The binder covers a patch of β-strands and adjoining loops on an alginate export domain-containing protein from Spongiibacter, where aliphatic and aromatic side chains lie among polar and charged ones. It is an 84-residue minibinder that meets this surface with two helices.

Target sequence: MRGVSSSETGDVMKSKLPQLSFLLVSALASTSIYANTSSVFSPDIKRGDTSAEYRASHVPADGSRGVEFSQRVHLQHAFNDTWRLRFINAQSKDAGEDFAFDYSRLELQQQLLESENAGWDTALRYELQLGANGNAPDRFRIAATGKWDFTNGWQFRANLLVGKEFGGNADDETLLEARSQITAPWQGMRVGVEAFNDFNYDSGVIAYNEQDHQIGPILKVKAAGFSITASYLMGASDAADQHNFRLHVSRSIH

Starting binder sequence: MEEEEEKIKTKIFFKIIAEMMKMARAMRNISRSSRRSSRSSSDDESSSSGKKRKHSSDSAREASALFLKLIQKIMQFIIELDEV

This is the structural model for those sequences.
Amino acid sequence: MRGVSSSETGDVMKSKLPQLSFLLVSALASTSIYANTSSVFSPDIKRGDTSAEYRASHVPADGSRGVEFSQRVHLQHAFNDTWRLRFINAQSKDAGEDFAFDYSRLELQQQLLESENAGWDTALRYELQLGANGNAPDRFRIAATGKWDFTNGWQFRANLLVGKEFGGNADDETLLEARSQITAPWQGMRVGVEAFNDFNYDSGVIAYNEQDHQIGPILKVKAAGFSITASYLMGASDAADQHNFRLHVSRSIH
Amino acid sequence: MEEEEEKIKTKIFFKIIAEMMKMARAMRNISRSSRRSSRSSSDDESSSSGKKRKHSSDSAREASALFLKLIQKIMQFIIELDEV
């Protein structure tokens, strides 16, 4: 089990007013309006697969923040071994508020490399997001994903995402994100650790604790025709949600 | 035989996606007026006690209805695929 995040380096401020920015905008360092419901996604595409997925996230109250729930649904279909399209709709609520729409998104994934034995599988994903007024930005993002299956059943995944926001809710910054996951088989399930690292920037690198870094355990199980993932993300920086409990449930129709 | 089944599934999938994209455009006009960017990991606690705006409640009902319709469309799609 690895316990060290690779995000502990390189905190160089390029902002013209860094000290004031630290004090005044630490609550605004993250532009995320909703809790992290993302996965460290796989490059794999299987022709003819259709699936639906529900994701939920709970960020408990911690004295300075109220409880938040975030949820989303997916519907996706793989047209052949190379191309898969996914639709996403997401909602969230703060404590004492009703659910509101955050965004809808289309994601197109292109399989690049598929190994028949141990080796890298890779893909690119192209994402277009339409945000709800006041809740989320419009966004375009390209993601690269890689997966390595070890002979002992361990699996490593990594994602690198770059993008830009636009529209009235957009921040003026380049999106740069990395994700990683290492899992192993255990008692008929998969267990492991995953990390999510945001390195977004506008004119320079911001301080580590103003960047959103999360890490935590993940459990994957299949039961009654569903694929179920439970995970718990801990904040590894001040800007991150310190506790995020997550459940993803999907069903594939072949 | 399997190629014909895949063509049918693809047509059904695109029909559902088109309907969902129409719902997505409708959702752009539904928003919580009091919730702009208050959610950050360092968080913003401003006025969480004075909630439950009436205008927000009407928008929430419309958003919930659209979300429920989206779930129903996904369920209908799943049923259609099982019948193929």

All structures, and all gains, losses and neutral effects described here, are computed rather than measured. Each variant is compared with the template, the best design up to that point.

Changing I to L at position 17, in the first helix, increases predicted affinity, and the variant becomes the template. Both side chains rest against target F87, but the binder shifts: its I78 reaches target A52, while binder E6, F13 and L70 lose contact with target H77, L85 and F87, respectively. Leucine's different branching may seat the helix better, although the contacts alone do not explain the gain.

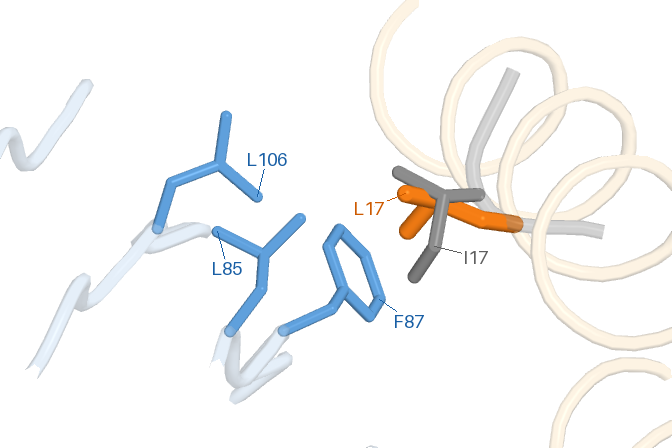
I to L at position 17 beside target L85, F87 and L106, with the old side chain gray, the new one orange and target residues blue. Dashes in these pictures mark polar contacts in a single prediction; some don't hold up in repeat predictions, and the text doesn't count them.

With K to R at position 9, predicted binding is essentially unchanged, so lysine stays. Both residues hydrogen-bond to the backbone of target H254. Arginine also packs against that residue, and binder R61 gains a salt bridge to target D98, without evident benefit.

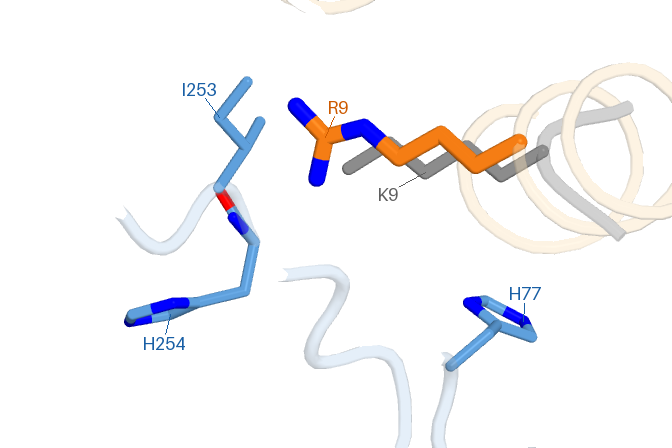
K to R at position 9, near target H77, I253 and H254.

Substituting F to Y at position 67, in the second helix, is predicted to impair binding and is discarded. The phenylalanine lies across target Q71, R72, V73, N89 and Q91, whereas the tyrosine variant cannot be placed reliably. The added hydroxyl may be hard to accommodate.

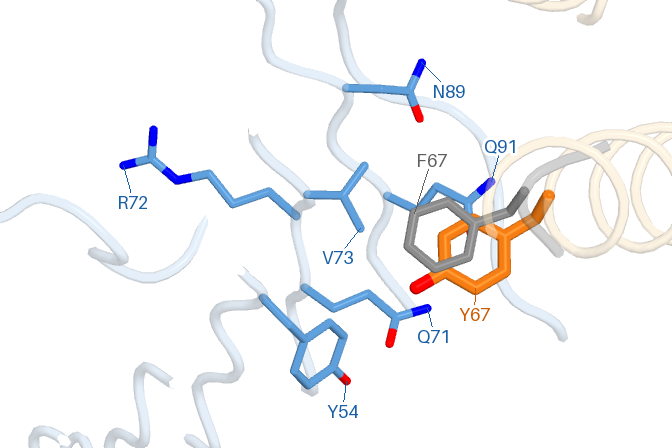
F to Y at position 67, with target Q71, V73, N89 and Q91 among its neighbours.

K to L at position 9 produces a large predicted loss and is rejected. The model finds no dependable binding arrangement. Unlike lysine and arginine, the leucine side chain cannot donate a hydrogen bond to the backbone of target H254, which may account for the difference.

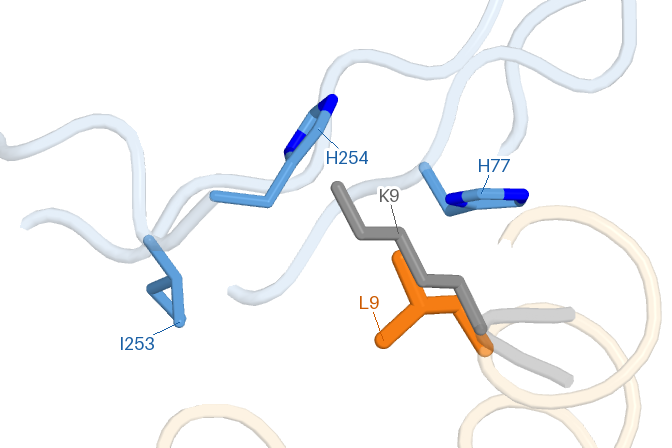
K to L at position 9, near target H77, I253 and H254.

The modelled interface improves with T to D at position 10, which enters the template. Aspartate, like threonine, hydrogen-bonds to target H77 and lies against F79, and binder F13 regains target L85. A carboxylate may be the better partner for the histidine.

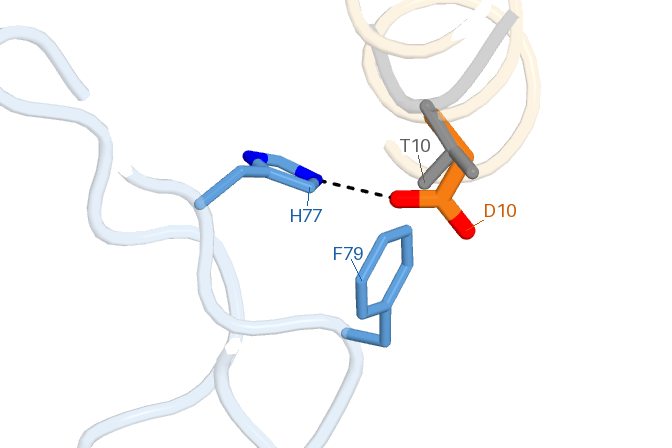
T to D at position 10, beside target H77 and F79.

Changing D to E at position 82 has a neutral predicted effect and is not adopted here. Aspartate only grazes target I253, while the longer glutamate packs against it and forms a salt bridge with target R251. Exposed ion pairs often yield little because they compete with water.

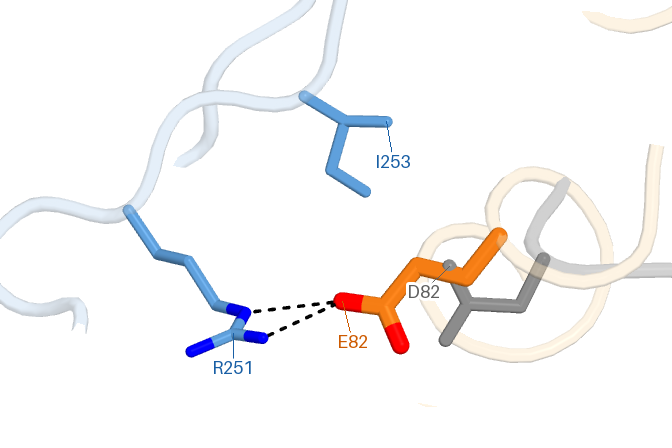
D to E at position 82, beside target R251 and I253.

For E to Q at position 6, predicted affinity increases, and the change is kept. Glutamine preserves the packing against target R47 and, as the binder moves, adds hydrogen bonds to the backbone of target G48, A78 and F79. An amide can donate as well as accept hydrogen bonds, which probably suits this stretch of main chain.

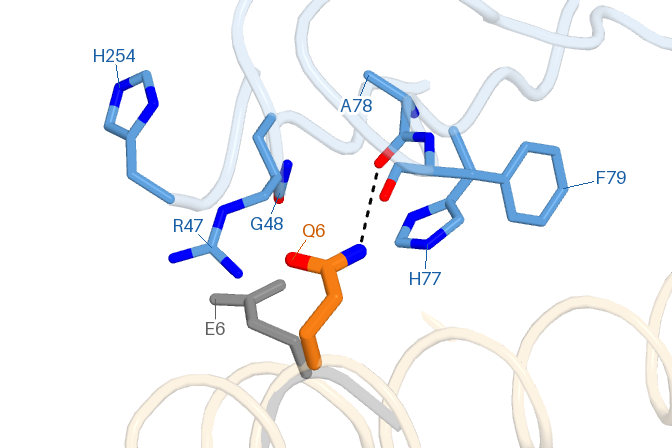
E to Q at position 6, among target residues including R47, G48, A78 and F79.

S to K at position 48 leaves predicted binding much the same, and serine remains. The binder shifts, but neither side chain makes a persistent contact with the target.

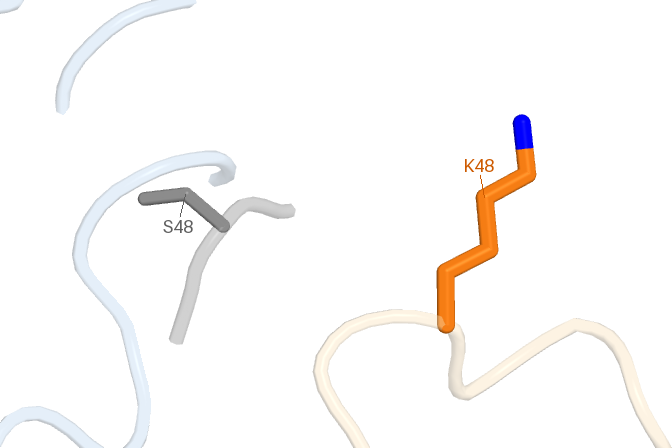
S to K at position 48, with the old binder superimposed on the new pose and no target residue near enough to draw.

Combining F to A at position 67 with I to V at position 78 reduces predicted binding, so neither is retained. Of the phenylalanine's partners, alanine keeps only target Q91. Valine holds target I253 but loses A52, and binder L70 leaves target V73. Reduced packing is a plausible cause, though the loss cannot be divided between the changes.

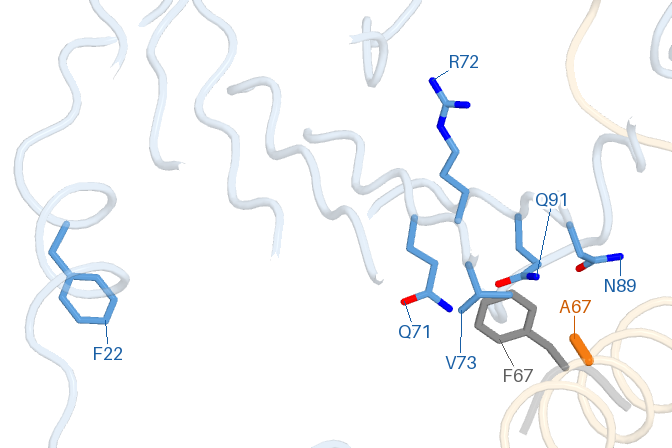
F to A at position 67, with target Q71, V73, N89 and Q91 among its neighbours.

With F to L at position 67, the modelled interface deteriorates, and phenylalanine is kept. Leucine reaches only target Q91, and binder M27, I71 and I78 separate from target N89, V73 and A52, respectively. Together with the tyrosine and alanine variants, this suggests that the site needs a broad, flat ring without a polar tip.

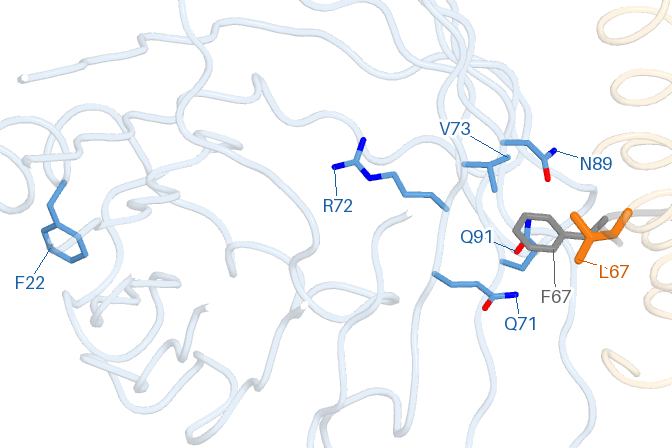
F to L at position 67, with target Q71, V73, N89 and Q91 among its neighbours.

L to F at position 68 makes no appreciable difference to predicted affinity and is set aside. Neither residue engages the target steadily. New contacts elsewhere, from binder R28 to target L130 and binder R35 to target N133, bring no apparent advantage.

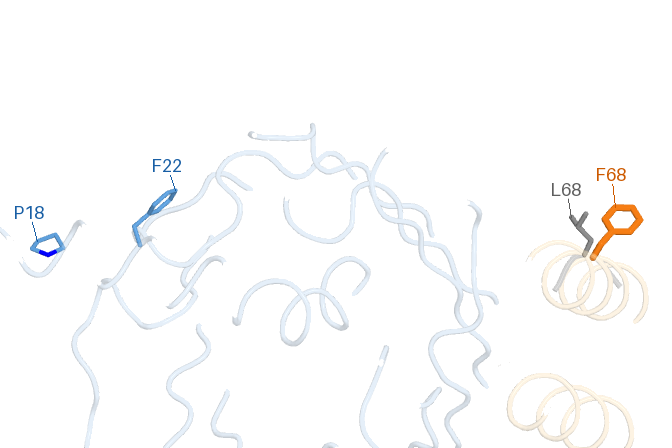
L to F at position 68, near target P18 and F22.

Changing L to F at position 70 gives a predicted loss, leaving the template as it is. The ring retains target F87 and N89 but not V73. Binder A63 and L66 gain target F101, while binder M20, F67 and I71 lose target L75, N89 and V73, respectively. The extra bulk seems to displace neighbouring side chains from the strands.

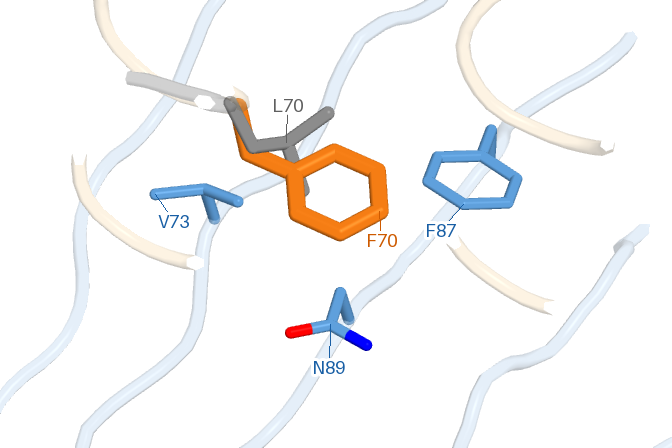
L to F at position 70, beside target V73, F87 and N89.

Together, M to L at position 20 and D to E at position 82 are predicted to improve binding, and both are carried forward. Leucine keeps methionine's contacts with target L75 and F87, and glutamate again engages target R251 and I253, although binder L70 loses target V73. The glutamate alone was neutral in an earlier template, so the less flexible leucine may contribute, but it is not tested separately.

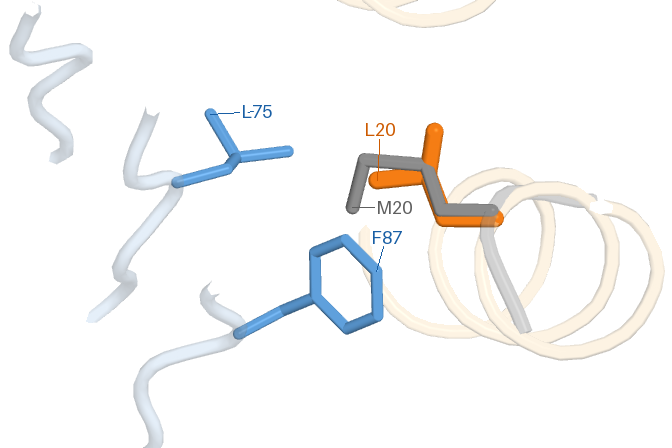
M to L at position 20, against target L75 and F87.

Predicted binding is unchanged by M to L at position 21, and methionine stays. Both side chains lie against target F87 and L106, a site that appears to accept either hydrophobic shape.

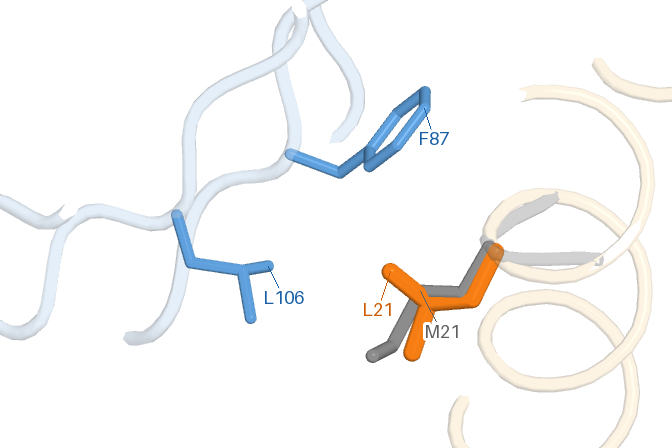
M to L at position 21, against target F87 and L106.

The pairing of E to D at position 3 with A to G at position 60 is neutral for predicted affinity and is not taken up. Aspartate maintains the salt bridge to target R47. Alanine's packing against target D98 gives way to marginal contact between glycine and target D98 and F99.

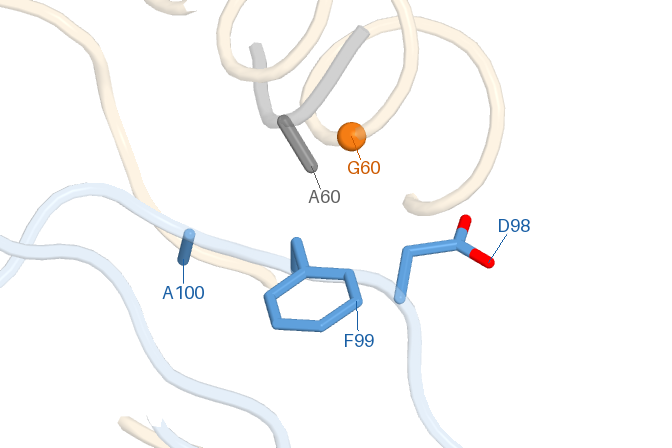
A to G at position 60, near target D98, F99 and A100.

A to S at position 24, with A to N at position 63, yields a predicted gain, and both join the template. Serine keeps alanine's contact with target F87 and adds a hydrogen bond to N89. Asparagine hydrogen-bonds to target Q91, where alanine only brushed Q91 and F101, while binder M27 loses target N89. Pairing these target amides with polar partners may explain the gain, but neither change is isolated.

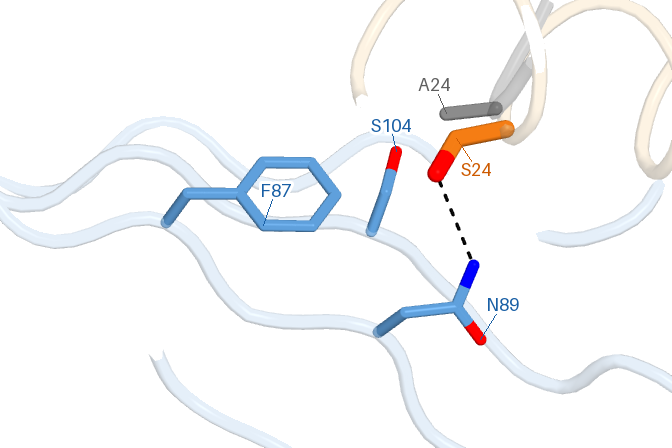
A to S at position 24, near target F87, N89 and S104.

This variant is the best overall, with a confidently modelled interface and far better predicted binding than the starting design.

Final binder sequence: MEEEEQKIKDKIFFKILAELMKMSRAMRNISRSSRRSSRSSSDDESSSSGKKRKHSSDSARENSALFLKLIQKIMQFIIELEEV

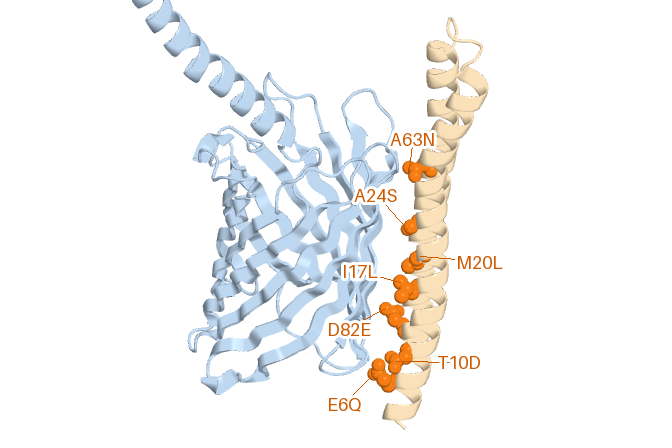
The final complex, with the target pale blue, the binder pale orange and side chains that differ from the start as orange spheres.

The predictions favor a hydrophobic centre with well-matched polar residues around it. Binder F13, L17, L20 and M21 cover target L75, F79, L85, F87 and L106, with leucine also tolerated at 21. In the second helix, binder F67 spans target Q71, V73, N89 and Q91, beside L70 and I71, while I74, F77 and I78 extend the packing towards target T50 and I253.

Around this centre, the models favor an amide at binder position 6 for the target backbone, aspartate at 10 for target H77, and lysine or arginine at 9. Binder S24 and N63, facing target N89 and Q91, are supported as a pair, and E82 only alongside L20. Changes at positions 48 and 68, which lack steady contacts, offer little. The predictions argue against leucine at 9, phenylalanine at 70, and either shrinking F67 or adding a hydroxyl to it.